# Fitting an antibody to a basic ribosomal surface

How do you grip a surface where greasy side chains sit among positive charges? Our site on the ribosomal protein uL16c from Oltmannsiellopsis viridis mixes aromatic strands with arginine-rich loops. An antibody Fv has to cover the hydrophobic parts without stranding a charge.

Target sequence: MLSPKRTKYRRYHRGRMKGKAMRGNKLTYGDFALQSLEPGWLTSRQIEAGRRVLTRYVRRTGKLWIRIFPDKPITMRPADTRMGKGKGAPEFWVAVVKPGTMIYEITGVTEPIARSAMRITAYKMPVKTQFVAR

Starting Fv: VH: QVQLKQSGPGLVAPSQSLSITCTVSGFSINMMLFSWVRQPPGKGLEWLGVIAVGRYEAYNSALKSRLTISKDNSKSQVFLKMNSLQSEDTARYYCASDTDVNVGMGYWGQGTSVTVSA VL: DVLMTQSPLSLPVSLGDQASISCRSSQSVLDKFGNNALEWYLQKPGQSPKLLIYKASNRASGVPNRFSGSGSGTDFTLKISRVEAEDLGVYYCFQRLEAPATFGGGTKLEIK

The predicted pose of the binder on its target:
């Protein structure tokens, strides 16, 4: 499961990233991608679920890139779970996606296999997506 | 432009249930954290609960046995249900939303005035 | 539950005055990332609340720079450097670190 060990979000240039995705909206690493069609918050659990699906399809023959990182925490501690410390705090890490953001890229599989894998992966996503090929 | 528009009954009999719908337009419900807040006449604000992505939800501890917050992403709607209403539950009920992570409730509905007649 | 205590309950001012509103929490609202989960809201008569300050000191979009928030842990202050007529209403502090999230009791800013 992805989560930051230290803050990497301080390097973001916010003034150039409003609205639709201006970066991460093109295939860069692989031959096939899953691309977001709408804005949304993707939890680290949702991202991991998609990673697990895609890993099964490319584990020996290919490579997977996760183009997004869940670097924003949403936290609020439950009142009664523990003594108000640690384990009881509900922490959800989210990645913010925009229309056009690539979520995953893969290579090392045929297009029919990639399309089938990305279709299953799309069901794990809370946003509408599309399959993209080089 | 983001809008939260509320609907629901204005008058509720004692011991009955309240259901209020908050309909979101101008923004994706997938990027919002939703809170419900109420305000009795002439009194302060009282937080009721929150729902967010990943099935995160939390409730006011004094009211949680009577509260349910839910959402329907396909309709862009968030719901408040409260059971067993009494006169003390007379208030204006608001939905509110964060539209960015770790920024407070920047969007508010117009409020729904609910009176529980004795 | 985290109790949020505001003072004063009522703050009469003349236009152009500086105003200062205090909020104290019964336990720290500093999260593990070093942010205070403390917000300030203004409710003008007949309107929904509006967010003014988040993370104790950050102004929300569109909020004039005459509003400033300060403090950490358990003690917080909202200051208005030059009160204008549009600033009148009830101010609430709010913590969101611990469920249930809680509002302070409110401070009414009104004309003398």
């Amino acid at each position: 499961m992805l989560s930051p060990k230290r803050t990497k979000y301080r390097r973001y240039h916010r003034g150039r990233m409003k609205g639709k995705a201006m970066r991460g909206n093109k295939l860069t690493y692989g031959d096939f991608a899953l691309q977001s069609l709408e804005p949304g918050w993707l939890t680290s659990r949702q991202i991991e679920a998609g990673r697990r699906v895609l890993t099964r399809y490319v584990r020996r023959t290919g490579k997977l890139w996760i183009r997004i990182f869940p670097d924003k925490p949403i936290t609020m501690r439950p009142a009664d779970t523990r003594m108000g410390k640690g384990k009881g705090a509900p922490e959800f890490w989210v990645a913010v996606v925009k229309p056009g953001t690539m979520i995953y890229e893969i290579t090392g599989v045929t297009e029919p296999i990639a399309r089938s894998a990305m279709r299953i992966t799309a069901y794990k996503m809370p946003v509408k997506t599309q399959f993209v090929a080089r | 432009q983001v809008q939260l528009k509320q609907s629901g009954p204005g008058l509720v009999a004692p011991s009955q249930s309240l259901s209020i719908t908050c309909t979101v337009s101008g923004f994706s419900i997938n990027m919002m954290l939703f809170s419900w807040v109420r305000q009795p006449p002439g009194k302060g604000l009282e937080w009721l609960g929150v729902i967010a992505v990943g099935r995160y939800e939390a409730y006011n501890s004094a009211l949680k046995s009577r509260l349910t917050i839910s959402k329907d992403n396909s309709k862009s709607q968030v719901f408040l249900k409260m059971n067993s209403l009494q006169s003390e539950d007379t208030a204006r009920y608001y939905c509110a939303s964060d539209t960015d992570v770790n920024v407070g409730m920047g969007y508010w509905g117009q409020g729904t005035s609910v009176t529980v007649s004795a | 539950d985290v109790l949020m205590t505001q003072s004063p309950l009522s703050l009469p001012v003349s236009l152009g005055d500086q105003a200062s509103i205090s909020c104290r929490s019964s336990q720290s609202v500093l999260d593990k990332f070093g942010n205070n989960a403390l917000e300030w809201y203004l409710q003008k008569p007949g309107q929904s609340p509006k967010l003014l300050i988040y993370k104790a000191s950050n102004r929300a979009s569109g909020v004039p720079n005459r509003f400033s928030g300060s403090g950490s842990g358990t003690d917080f202050t909202l200051k208005i450097s030059r009160v204008e007529a549009e600033d009148l209403g009830v101010y609430y502090c709010f913590q969101r670190l611990e469920a249930p999230a809680t509002f302070g009791g409110g401070t009414k800013l009104e004309i003398k």

All structures and outcomes here are computed, not measured. Numbering is sequential along each chain. Each mutant is built on and compared with the baseline, the best design so far.

## Light p.Arg96Ile

Is light p.Arg96Ile expected to keep, gain or lose binding?

Prediction: Likely to lose binding. Arg96 in CDR-L3 only grazes target Thr75 and Met76, yet the mutant cannot be placed reliably on the target. Such faint contacts do not explain the loss.

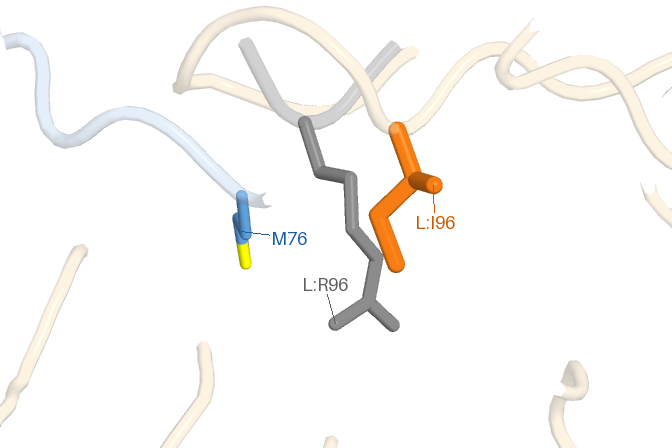
Light p.Arg96Ile near target Met76, with the old side chain gray, the new one orange and target residues blue. Throughout, dashed lines are the polar contacts of just the one model drawn; the discussion ignores those that don't recur across predictions.

## Heavy p.Val53Leu + p.Asp100Leu

Does heavy p.Val53Leu + p.Asp100Leu impair binding?

Prediction: Yes, binding is impaired. Val53 in CDR-H2 rests on target Trp41 and Thr43, while Asp100 in CDR-H3 brushes Arg14 and Trp41. No dependable complex emerges. Crowding at 53 or the missing charge at 100 could be responsible.

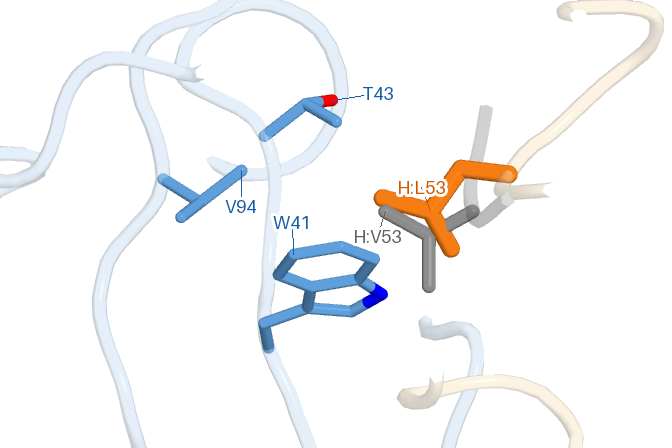
Heavy p.Val53Leu with target Trp41, Thr43 and Val94.

## Heavy p.Thr99Val + p.Asn102Ile

Does heavy p.Thr99Val + p.Asn102Ile weaken the interaction?

Prediction: Yes, it weakens, and the binding geometry becomes uncertain. In CDR-H3, Thr99 has no stable contact, but Asn102 hydrogen-bonds to the backbone of target Pro73. Isoleucine's side chain cannot do that, a plausible cause, though the edits are not separated.

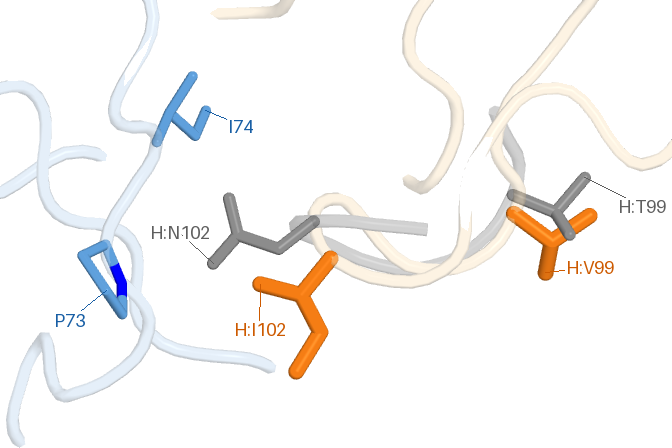
Heavy p.Thr99Val + p.Asn102Ile with target Pro73 and Ile74.

## Heavy p.Met32Ile + light p.Pro100Ala

Is heavy p.Met32Ile + light p.Pro100Ala favourable or unfavourable for binding?

Prediction: Unfavourable. Met32 in CDR-H1 skims target Trp41, and Pro100 in CDR-L3 skims Ala79. The mutant finds no convincing placement, perhaps because one or both residues help shape their loops.

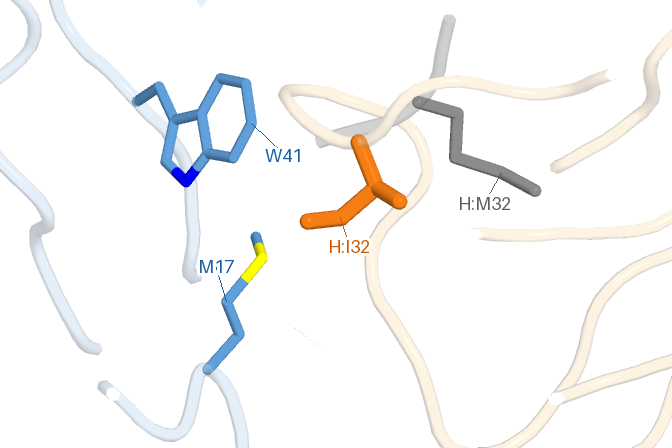
Heavy p.Met32Ile with target Met17 and Trp41.

## Heavy p.Ala58Tyr + heavy p.Gly106Glu + light p.Phe33Tyr

Is the interaction likely to be reinforced by heavy p.Ala58Tyr + heavy p.Gly106Glu + light p.Phe33Tyr?

Prediction: Yes, likely reinforced, and this mutant becomes the baseline. Tyr58 in CDR-H2 reaches target Met76 and Pro78, where alanine had no lasting contact. Tyr33 in CDR-L1 keeps phenylalanine's packing on Pro73 and Trp93, and its hydroxyl adds a hydrogen bond to Glu91. Position 106 in CDR-H3 makes no steady contact before or after.

Elsewhere, heavy Tyr56 picks up target Ile74, while heavy Asn102 loses its bond to Pro73. Both new tyrosines look useful, but no single edit can take the credit.

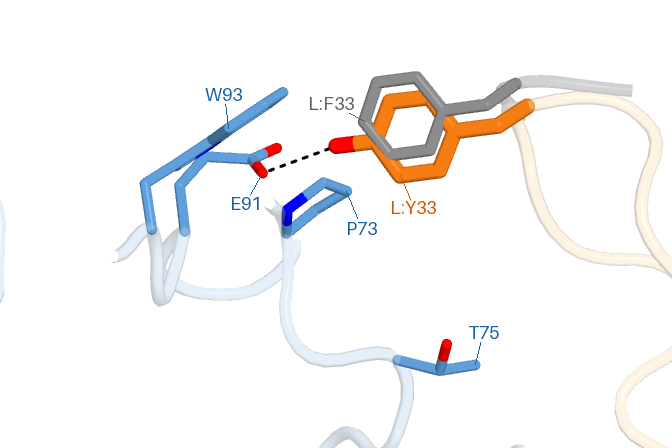
Light p.Phe33Tyr with target Pro73, Thr75, Glu91 and Trp93.

## Light p.Lys32Ser

Should light p.Lys32Ser keep, gain or lose binding?

Prediction: Likely to keep it, so the baseline stays. Lys32 in CDR-L1 forms a salt bridge with target Glu91, whereas serine merely brushes Glu91 and Arg6. The bridge seems dispensable, possibly because water competes for both charges.

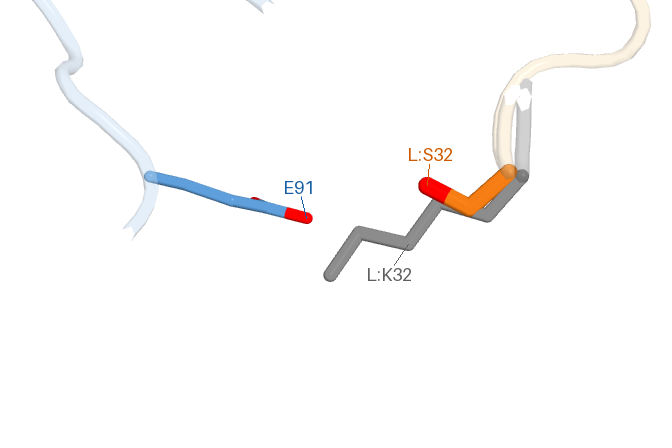
Light p.Lys32Ser near target Glu91, with the old binder overlaid on the new pose.

## Heavy p.Met32Gln

Does heavy p.Met32Gln impair binding?

Prediction: Yes, severely, with no trustworthy complex. Methionine's light touch on target Trp41 hardly accounts for this. Given the earlier isoleucine mutant, CDR-H1 may depend on both its shape and its hydrophobicity.

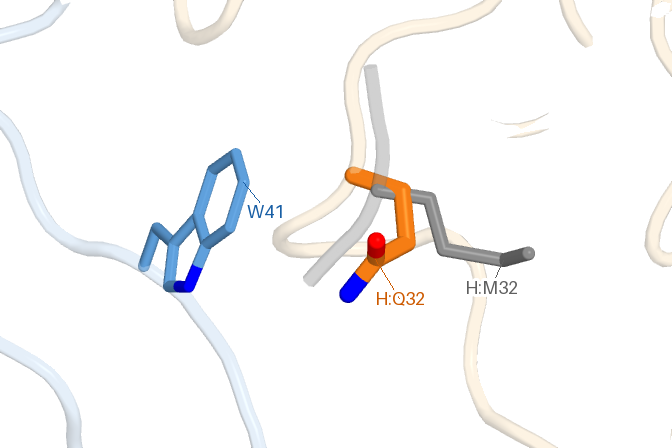
Heavy p.Met32Gln near target Trp41, overlaid on the baseline's pose.

## Light p.Arg96Tyr

Does light p.Arg96Tyr weaken the interaction?

Prediction: Yes, it weakens. Tyrosine grazes target Thr75 and Met76 just as arginine does, so contacts offer no explanation. Since isoleucine also fares worse, arginine may support the antibody's own structure.

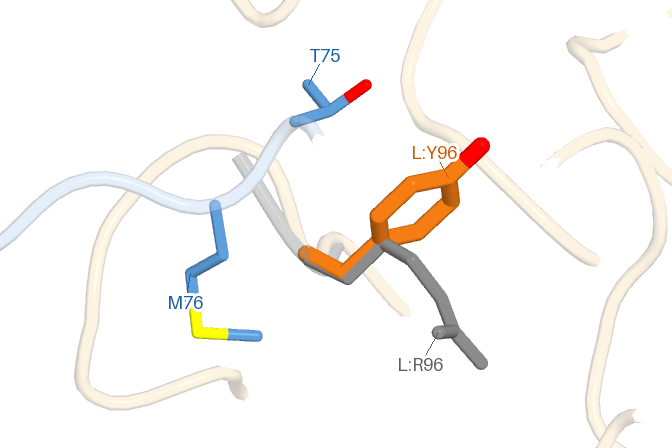
Light p.Arg96Tyr with target Thr75 and Met76.

## Heavy p.Met31Ala

Is heavy p.Met31Ala favourable or unfavourable for binding?

Prediction: Neither; it looks neutral, and the baseline is unchanged. Alanine at this CDR-H1 position sits against target Pro39, Gly40 and Trp41 as methionine does, suggesting that the longer side chain adds little.

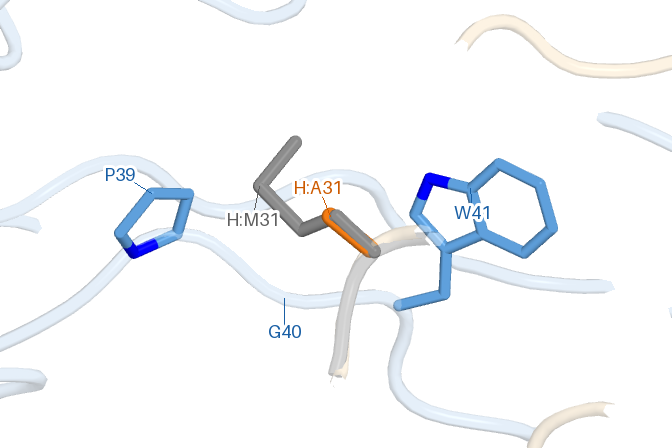
Heavy p.Met31Ala with target Pro39, Gly40 and Trp41, the old binder overlaid on the new pose.

## Heavy p.Met31Ala + p.Gly104Ser

Is heavy p.Met31Ala + p.Gly104Ser likely to reinforce the interaction?

Prediction: Yes, likely reinforced, and both edits join the baseline. Ala31 again keeps methionine's contacts, and neither glycine nor serine at 104 steadily touches the target. However, heavy Asn102 now bonds to the backbone of target Pro73 and Thr75, and heavy Phe27 meets Pro39. Light Ala99 and Ala101 let go of Met76.

Because p.Met31Ala alone is neutral, the gain points to Ser104, by itself or with Ala31. Replacing flexible glycine may steady CDR-H3.

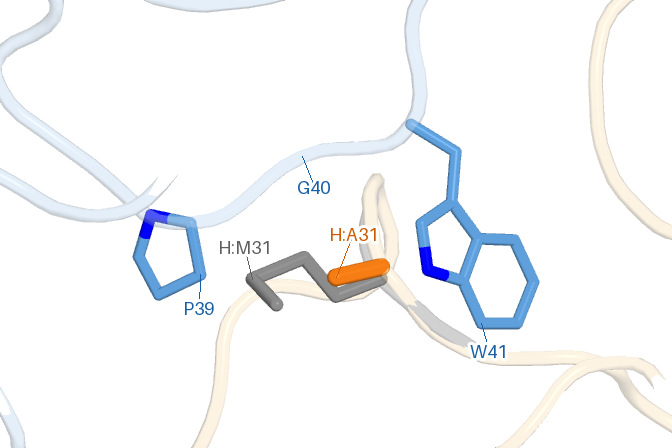
Heavy p.Met31Ala beside target Pro39, Gly40 and Trp41, with the old binder overlaid on the new pose.

## Light p.Asp31Glu

Is light p.Asp31Glu expected to keep, gain or lose binding?

Prediction: Likely to keep it. Either acid in CDR-L1 lies against target Thr75, so the extra methylene appears to change little. The baseline retains aspartate.

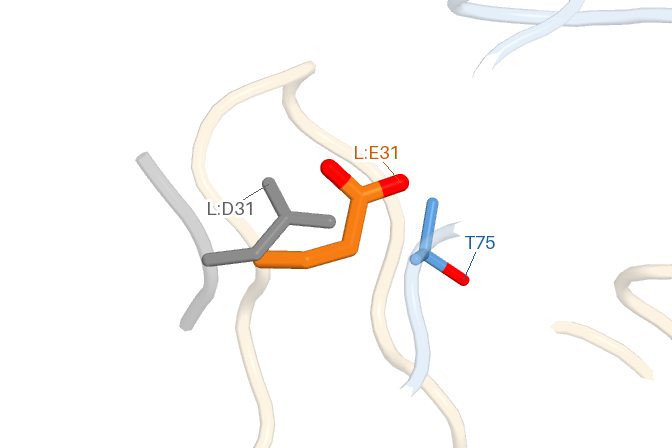
Light p.Asp31Glu with target Thr75.

## Heavy p.Val101Leu + p.Asn102Glu

Does heavy p.Val101Leu + p.Asn102Glu impair binding?

Prediction: Yes, greatly. In CDR-H3, Leu101 keeps valine's contacts with target Trp41 and Ile74 but trades Lys72 for Val94. Asn102 hydrogen-bonds to Tyr9, Thr75 and the backbone of Pro73 and Thr75; glutamate only skims Tyr12 and Lys72. Heavy Ser28 and Asn30 also lose their bonds to the target backbone.

Like isoleucine, glutamate lacks asparagine's side-chain hydrogen-bond donor. That may be the problem, although Leu101 could contribute.

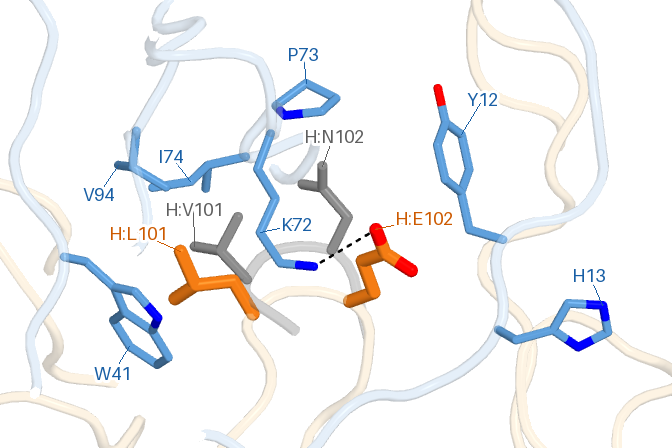
Heavy p.Val101Leu + p.Asn102Glu with target Tyr12, Trp41, Lys72, Pro73, Ile74 and Val94.

## Heavy p.Leu33Tyr

Does heavy p.Leu33Tyr weaken the interaction?

Prediction: Yes, it weakens sharply. Leu33 in CDR-H1 nestles against target Trp41, and with tyrosine no credible arrangement is found. The larger, rigid ring probably does not fit.

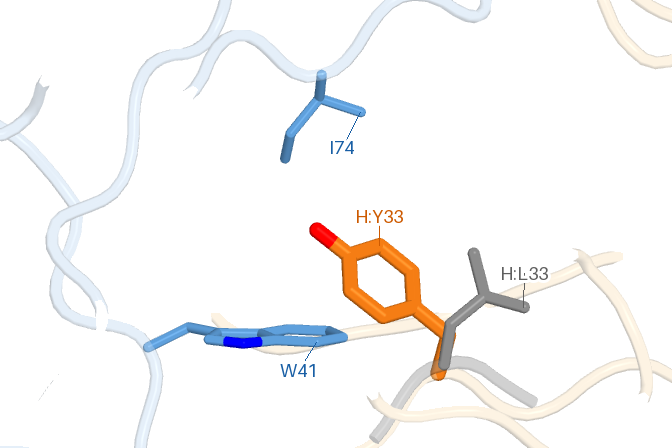
Heavy p.Leu33Tyr near target Trp41 and Ile74, overlaid on the baseline's pose.

## Heavy p.Thr99Asn + light p.Tyr54Leu

Is heavy p.Thr99Asn + light p.Tyr54Leu favourable or unfavourable for binding?

Prediction: Unfavourable. Position 99 stays marginal, brushing target Trp41 and now Arg14. Framework Tyr54 leans on target Tyr12, whereas leucine only just reaches Arg14. Heavy Asp100 gains packing on Arg14 but loses its salt bridge to Lys72, and light Lys55 releases Tyr9. The lost aromatic and polar contacts may explain the decline, but either edit could be at fault.

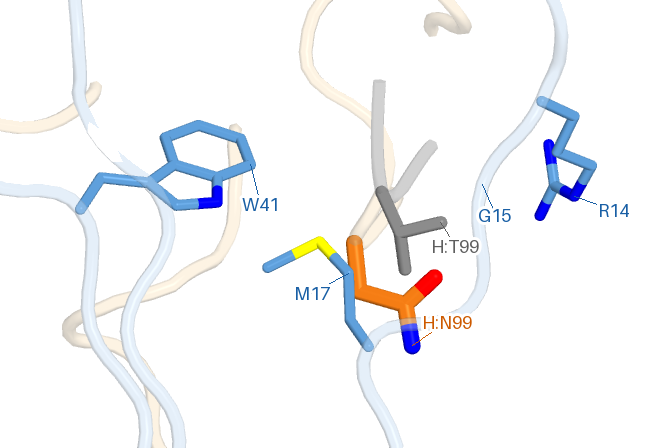
Heavy p.Thr99Asn with target Arg14, Gly15, Met17 and Trp41.

## Heavy p.Ala52Ile

Is the interaction likely to be reinforced by heavy p.Ala52Ile?

Prediction: Yes, likely reinforced, and the edit is kept. Alanine in CDR-H2 scarcely reaches target Trp41, while isoleucine packs against Ile74, apparently filling spare hydrophobic space. Heavy Val50 also meets Met76, and heavy Asp100 settles on Arg14. This seems to outweigh the hydrogen bonds lost by heavy Ser28 and light Lys55, and heavy Arg55's approach to the like-charged target Arg45.

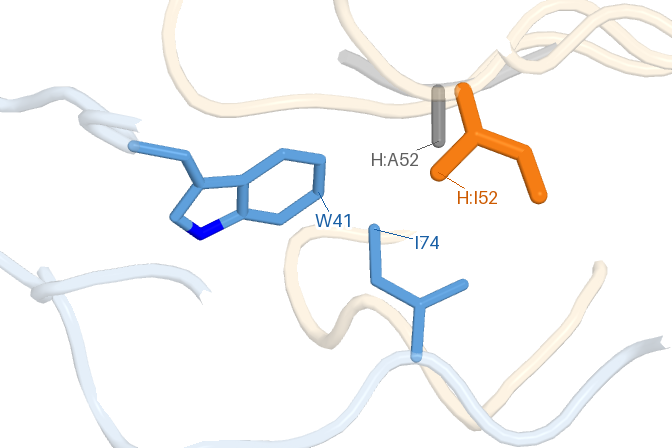
Heavy p.Ala52Ile with target Trp41 and Ile74.

## The resulting design

The best design carries heavy p.Met31Ala + p.Ala52Ile + p.Ala58Tyr + p.Gly104Ser + p.Gly106Glu and light p.Phe33Tyr. It is predicted to bind far better than the starting Fv, with moderate confidence in the modelled interface.

Final Fv: VH: QVQLKQSGPGLVAPSQSLSITCTVSGFSINAMLFSWVRQPPGKGLEWLGVIIVGRYEYYNSALKSRLTISKDNSKSQVFLKMNSLQSEDTARYYCASDTDVNVSMEYWGQGTSVTVSA VL: DVLMTQSPLSLPVSLGDQASISCRSSQSVLDKYGNNALEWYLQKPGQSPKLLIYKASNRASGVPNRFSGSGSGTDFTLKISRVEAEDLGVYYCFQRLEAPATFGGGTKLEIK

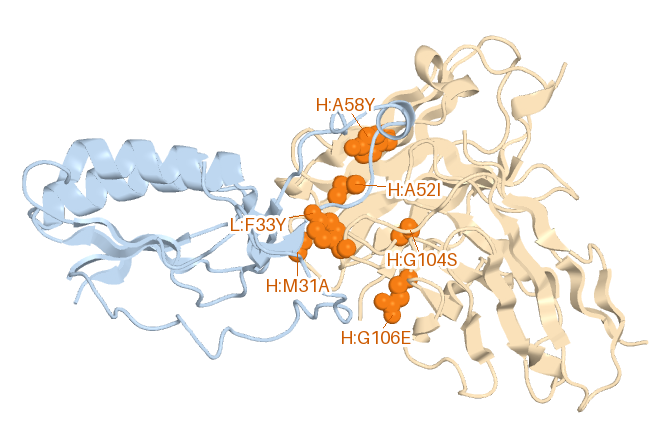
The final complex, with the target pale blue, the binder pale orange and side chains that differ from the start as orange spheres.

## What this target wants

The predictions favour aliphatic side chains around target Trp41 and Ile74: heavy Leu33, Ile52, Val53 and Val101. Tyrosines suit the flanks, with heavy Tyr58 on target Met76 and Pro78, and light Tyr33 on Pro73, Trp93 and Glu91.

Polar groups complete the modelled grip. Heavy Asn102 and the light CDR-L3 backbone hydrogen-bond to the target loop from Pro73 to Ala79. Acids meet the basic residues: heavy Asp98 and Glu106 pair with target Arg14, heavy Asp100 with Lys72, and light Glu98 with Arg77 and Arg82.

Heavy 31, light 31 and light 32 tolerate the substitutions tried, and serine looks preferable to glycine at heavy 104. The predictions argue against tyrosine at heavy 33 and, less directly, against losing the amide at heavy 102. They also favour leaving heavy Met32 and light Arg96 alone, however little those residues touch the target.